The target is the N,N'-diacetylchitobiose-specific enzyme IIB component of the sugar-transporting phosphotransferase system (PTS). Its site is a methionine-rich surface of helices and loops, with charged residues alongside. The binder is an antibody Fv.

Target sequence: MKNIVLCCAAGMSTSMLVQRMQAAAQQKGVEVSIKAVPVAEFKDNLAAADIILLGPQVKYEQAKLQAMADPFGKKVAVIDMMDYGMMKGDAVLDKALKLME

Starting design: VH: EVQLQQSGAELARPGASVKLSCKASGYTFIVDIIQWVKQRPGQGLEWIGAILLGNGQTRYIQNFKGKATLTADKSSSTAYMQLSSLASEDSAVYYCARPDYERLIFTMAYWGQGTSVTVSS VL: DIVMTQSPASLSMAIGEKVTIRCITSTDVSTNLNWYQQKPGEPPKLLISEASKLVPGVPSRFSSSGYGTDFVFTIENMLSEDVADYYCLQDYSDTYTFGGGTKLEIK

Numbering runs sequentially along each chain. H: and L: mark the antibody's heavy and light chains, and residues without a prefix belong to the target. All structures and binding outcomes here come from computation, not measurement.

## Mutant 1: L:D91A

L:Asp91, in CDR-L3, hydrogen-bonds to Lys88 through its backbone. What's the binding verdict on L:D91A?

Result: Unfavorable, with weaker predicted binding. Alanine keeps the backbone bond, although H:Gln57 loses its bond to Asp80. The local contacts do not explain the drop. The starting design stays.

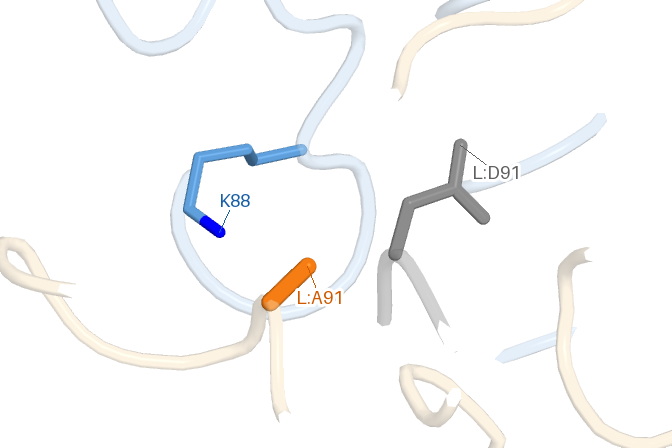
L:D91A beside Lys88, with the old side chain gray, the new one orange and target residues blue. Here and below, any dashes link polar atoms that lie close in one sampled model; a bond that most other predictions lack is treated as absent in the text.

## Mutant 2: L:D28E

L:Asp28, in CDR-L1, rests against Gln27 and hydrogen-bonds to it. True or false: L:D28E changes binding very little.

Result: True, as modelled. The longer glutamate only grazes Gln27, while H:Val31 gains contact with Pro56. The lost bond seems dispensable, and the substitution is not kept.

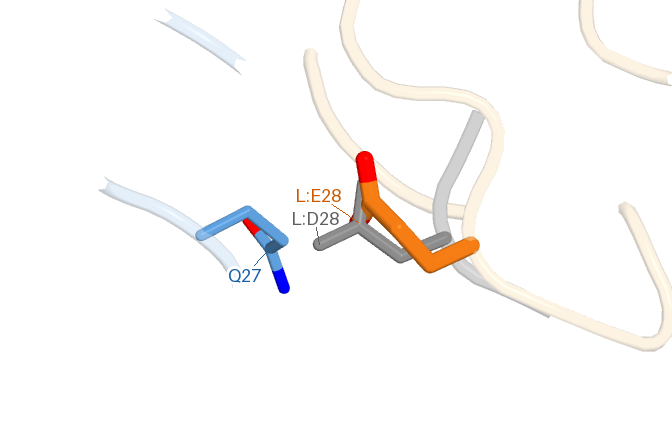
L:D28E beside Gln27.

## Mutant 3: H:A50L

H:Ala50, in CDR-H2, lightly brushes Met82 and Met86. If the best design so far acquires H:A50L, which way does binding move?

Result: Sharply downward, by prediction. The mutant cannot be placed reliably on the target, so its contacts are unknown. Leucine may be too bulky for the space beside the methionines. Alanine stays.

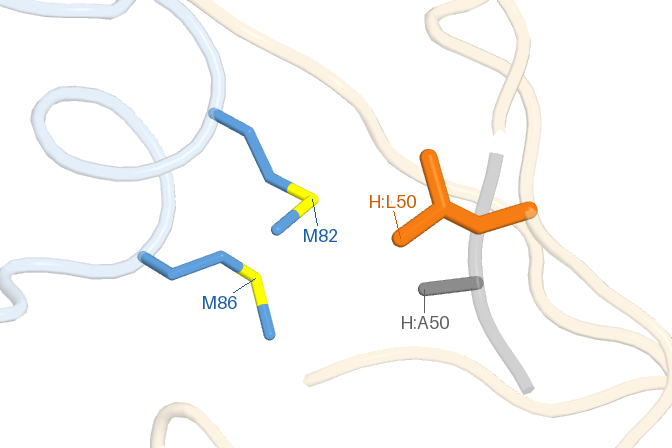
H:A50L with Met82 and Met86.

## Mutant 4: L:E50V

L:Glu50, in CDR-L2, lies against Met16 and forms a salt bridge with Arg20. What does L:E50V do to binding?

Result: Nothing notable; predicted binding holds steady. Valine leaves Met16 and hardly reaches Arg20, suggesting that the salt bridge contributes little overall. Glutamate stays.

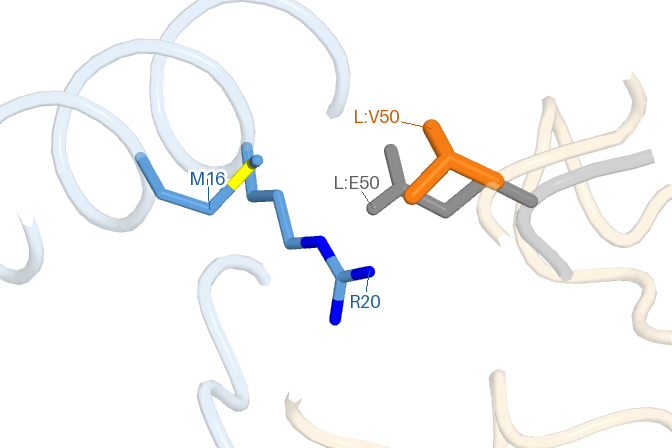
L:E50V with Met16 and Arg20.

## Mutant 5: L:D91S

L:Asp91 meets Lys88 through a backbone hydrogen bond. What's the verdict on L:D91S?

Result: Unfavorable; binding is predicted to weaken. Serine, like alanine, preserves the bond yet falls short. Aspartate, which stays, may help shape the loop or attract the lysine with its negative charge.

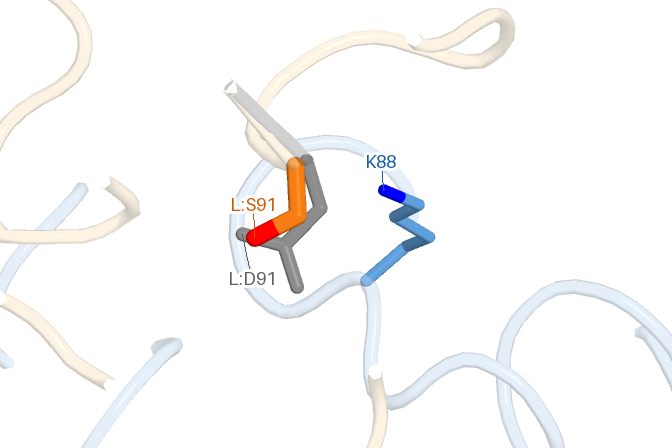
L:D91S beside Lys88.

## Mutant 6: L:D28H

L:Asp28 both touches and hydrogen-bonds to Gln27. True or false: L:D28H makes little difference to binding.

Result: False; predicted binding improves. Histidine makes the same kinds of contact, so these alone do not explain the gain. Its ring may fit against the glutamine better than either acidic side chain. This becomes the best design so far.

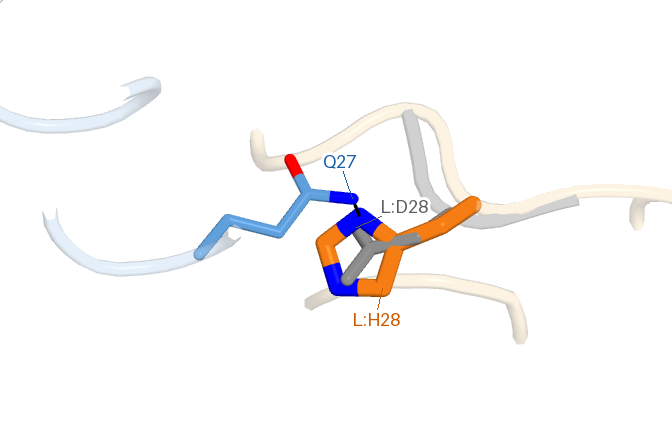
L:D28H beside Gln27.

## Mutant 7: H:F106T

H:Phe106, in CDR-H3, sits against Ser13, Met16 and Met87. With H:F106T added, which way would binding move?

Result: Downward, in the model. Threonine keeps both methionine contacts and adds a hydrogen bond to Arg20, but loses Ser13. A small polar side chain probably covers this greasy patch less well than a ring. Phenylalanine stays.

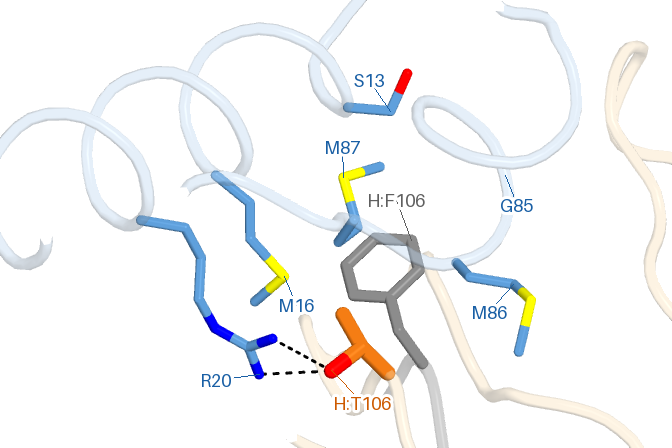
H:F106T with Ser13, Met16, Arg20 and Met87.

## Mutant 8: H:L52F

H:Leu52, in CDR-H2, leans on Met81. What does H:L52F do to binding?

Result: It greatly weakens predicted binding. Phenylalanine reaches Pro56, Gln57, Met81 and Tyr84, but the antibody shifts. Despite other new contacts, H:Ile30 leaves Gln57, H:Val31 leaves Met81, and H:Gln57 loses its bond to Asp80. The ring probably crowds its neighbors out of place, and it is not kept.

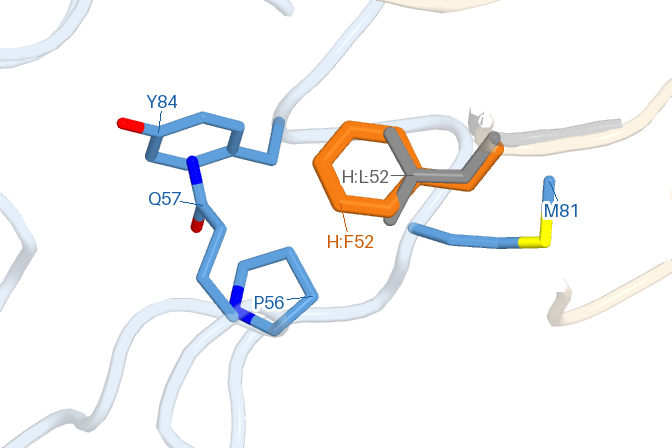
H:L52F with Pro56, Gln57, Met81 and Tyr84, the old binder overlaid on the new pose.

## Mutant 9: H:Q57F

H:Gln57, in CDR-H2, hydrogen-bonds to Asp80 and touches Met82. What's the binding verdict on H:Q57F?

Result: Unfavorable, with weaker computed binding. Phenylalanine cannot make that bond and settles against Pro56 and Lys59 instead. The antibody moves, gaining contacts at Met82 and Met86 but losing several through CDR-H1. Glutamine, which stays, may help hold the heavy chain in register.

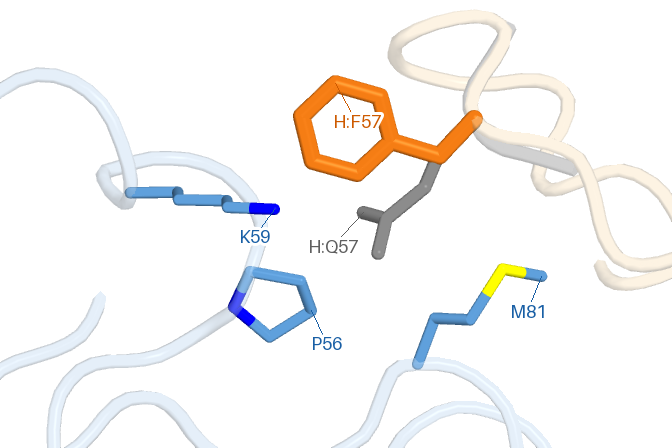
H:Q57F with Pro56, Lys59 and Met81, the old binder overlaid on the new pose.

## Mutant 10: H:L52V

H:Leu52 contacts Met81. True or false: H:L52V leaves binding nearly unchanged.

Result: False; modelled binding improves. Valine touches both Met81 and Met82, while H:Ala50 gains packing against Met82 and H:Asn55 against Met81. A compact side chain seems to let the loop settle closer, where phenylalanine disrupts the fit. H:L52V joins L:D28H in the best design so far.

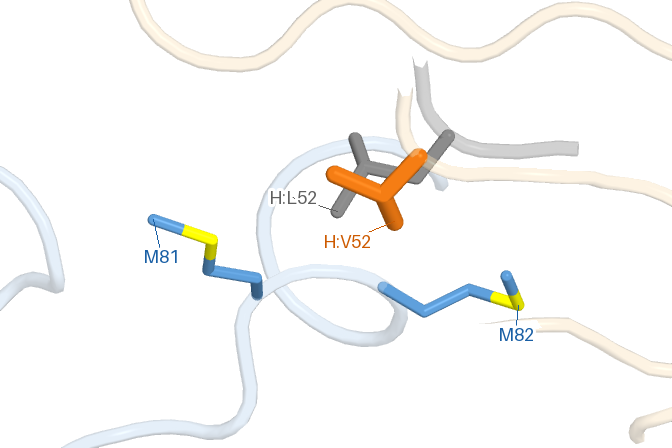
H:L52V with Met81 and Met82.

## Mutant 11: L:S30R

L:Ser30, in CDR-L1, only skims Gln27. Suppose the best design so far acquires L:S30R: which way does binding go?

Result: Upward, by prediction. Arginine lies along Ala24 and Gln27, hydrogen-bonds to Gln27 and forms a salt bridge with Asp90. L:Tyr92 also gains a bond to Asp90. Length and positive charge likely let arginine reach partners that serine cannot. The substitution is carried forward.

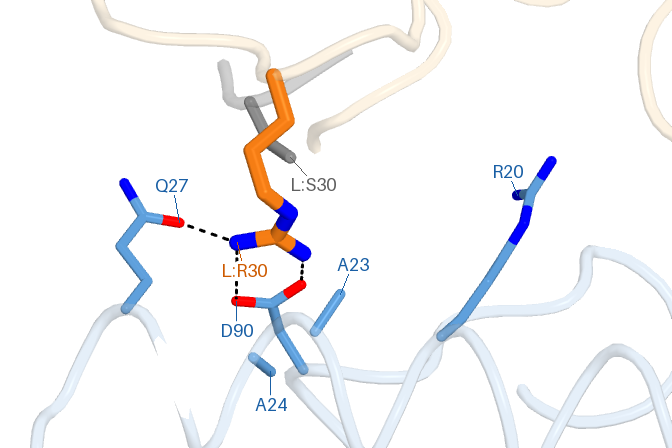
L:S30R with Ala24, Gln27 and Asp90.

## Mutant 12: H:V31I

H:Val31, in CDR-H1, nestles against Pro56, Met81, Tyr84 and Gly85. What does H:V31I do to binding?

Result: Nothing notable in the prediction. Isoleucine trades Gly85 for Gln57 and keeps the rest, apparently an even exchange. Valine stays.

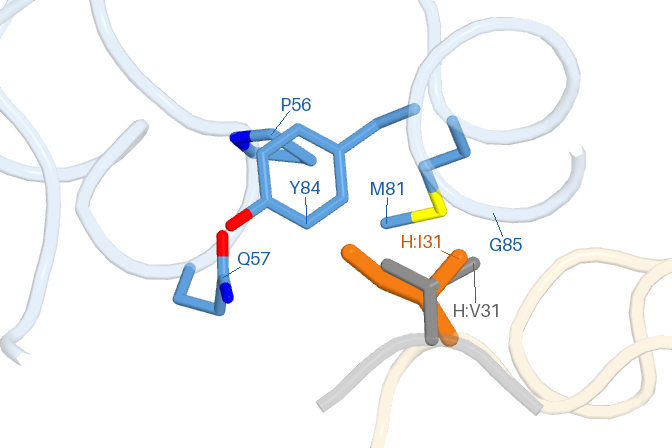
H:V31I with Pro56, Gln57, Met81, Tyr84 and Gly85.

## Mutant 13: H:L53P

H:Leu53, in CDR-H2, has no consistent contact with the target. What's the verdict on H:L53P?

Result: Indifferent, with no real change predicted. Proline also stays clear of the target, though H:Val31 loses Gly85. The loop appears to tolerate the more rigid residue, but it is not kept.

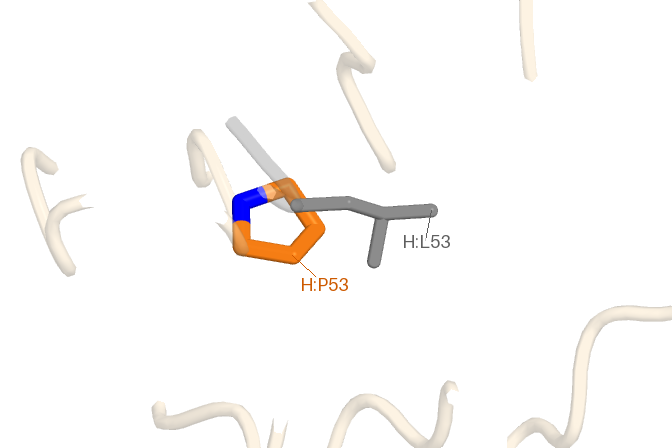
H:L53P, with no target residue near enough to draw.

## Mutant 14: L:N32F

L:Asn32, in CDR-L1, just reaches Arg20. True or false: L:N32F changes binding very little.

Result: True, as computed. Phenylalanine packs against Arg20, H:Arg59 pairs with Asp80, and L:Tyr67 bonds to Gln27. However, H:Arg59 nears the like-charged Lys95, L:Arg30 loses its Gln27 bond, and H:Ala50 leaves Met86. Gains and losses may cancel. Asparagine stays.

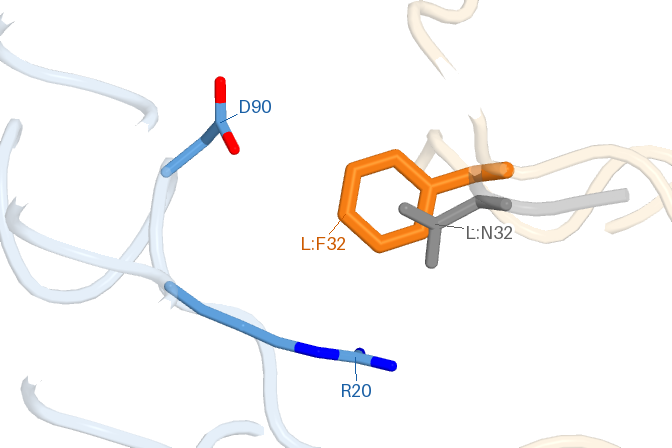
L:N32F with Arg20 and Asp90.

## Mutant 15: L:Y96F

L:Tyr96, in CDR-L3, presses against Met86 and Lys88 and hydrogen-bonds to the lysine. Which way would L:Y96F move binding?

Result: Steeply downward, in the model. Phenylalanine keeps Met86 but loses Lys88. Among other rearrangements, L:Arg30 stops packing against Ala24 and Gln27. Only a hydroxyl is removed, so that group probably anchors the lysine. Tyrosine stays.

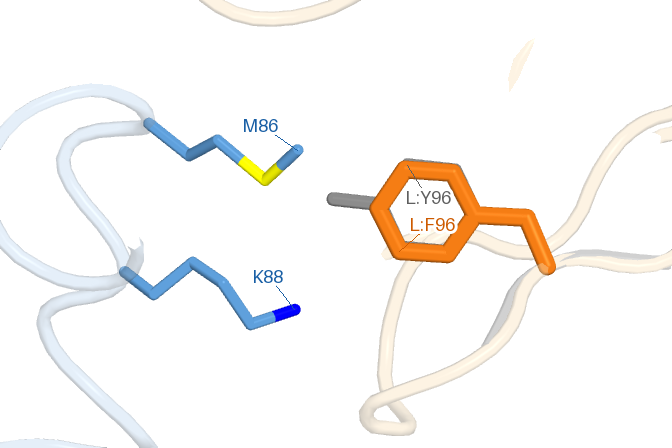
L:Y96F with Met86 and Lys88, the old binder overlaid on the new pose.

## Mutant 16: H:I30Y

H:Ile30, in CDR-H1, rests on the target's Gln57. What does H:I30Y do to binding?

Result: Predicted binding holds steady. Tyrosine keeps Gln57 and adds Pro56 and Met81, so touching more residues need not help. The substitution is not kept.

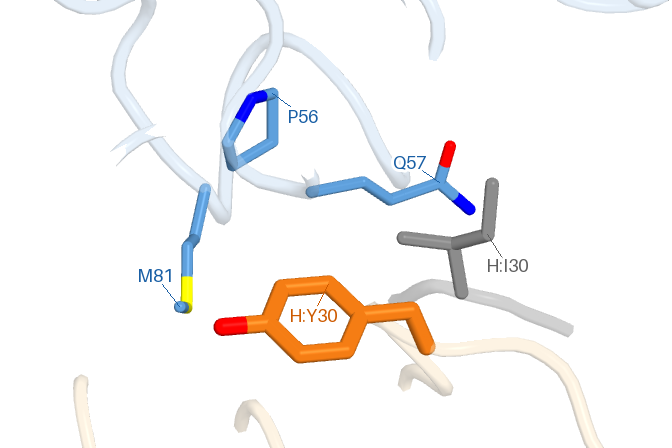
H:I30Y with Pro56, Gln57 and Met81.

## Mutant 17: H:I30N

H:Ile30 has Gln57 as its partner. What's the binding verdict on H:I30N?

Result: Indifferent, with little computed change. Asparagine also touches Gln57. Since aliphatic, aromatic and polar residues fare alike, this position seems permissive. Isoleucine stays.

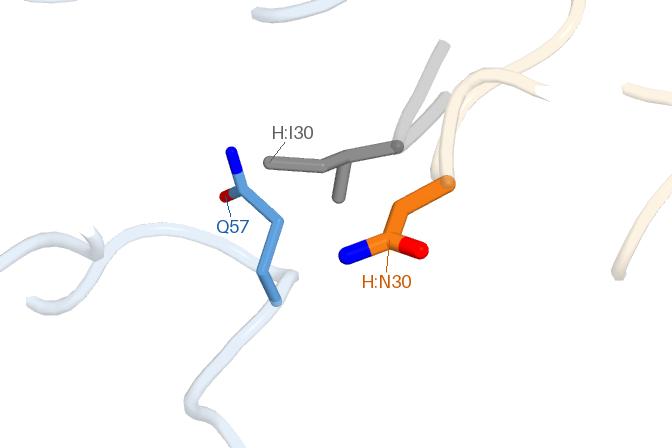
H:I30N beside Gln57.

## Mutant 18: L:Y96R

L:Tyr96 contacts Met86 and both touches and hydrogen-bonds to Lys88. True or false: L:Y96R has little effect on binding.

Result: False; predicted binding deteriorates sharply. Arginine keeps only Met86, and the backbone bond to Lys88 passes from L:Asp91 to L:Tyr92. Like phenylalanine, arginine fails to hold the lysine, and its positive charge may also repel it. Tyrosine stays.

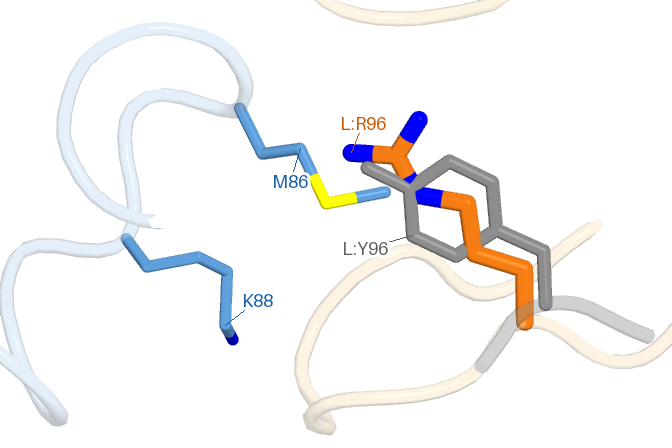
L:Y96R with Met86 and Lys88.

## The final design

The best design overall is mutant 11, which combines L:D28H, H:L52V and L:S30R. It is predicted to bind far better than the starting design, with a confidently modelled interface.

Final sequence: VH: EVQLQQSGAELARPGASVKLSCKASGYTFIVDIIQWVKQRPGQGLEWIGAIVLGNGQTRYIQNFKGKATLTADKSSSTAYMQLSSLASEDSAVYYCARPDYERLIFTMAYWGQGTSVTVSS VL: DIVMTQSPASLSMAIGEKVTIRCITSTHVRTNLNWYQQKPGEPPKLLISEASKLVPGVPSRFSSSGYGTDFVFTIENMLSEDVADYYCLQDYSDTYTFGGGTKLEIK

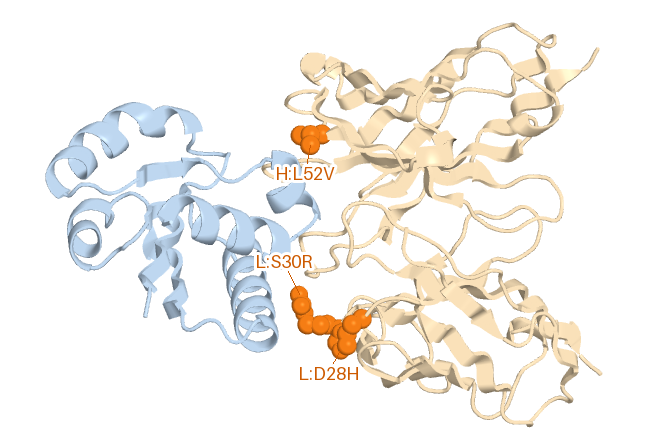
The final complex, with the target pale blue, the binder pale orange and the changed side chains as orange spheres.

## What this target wants

The predictions favor a close fit around Met81, Met82 and Met86, with small hydrophobic residues at H:50 (alanine) and H:52 (valine). Beside them, glutamine at H:57 bonds to Asp80, and phenylalanine at H:106 covers Met16 and Met87.

On the light chain, they favor tyrosine at L:96 to hold Lys88, aspartate at L:91, and arginine at L:30 to reach Gln27 and Asp90. Histidine is preferred at L:28, although it has no clear contact in the final model. The substitutions tried at H:30, H:31, H:53, L:32 and L:50 make little predicted difference.

The predictions disfavor extra bulk at H:50 or H:52, phenylalanine at H:57, threonine at H:106, and alanine or serine at L:91. They also weigh heavily against losing the bond between L:Tyr96 and Lys88.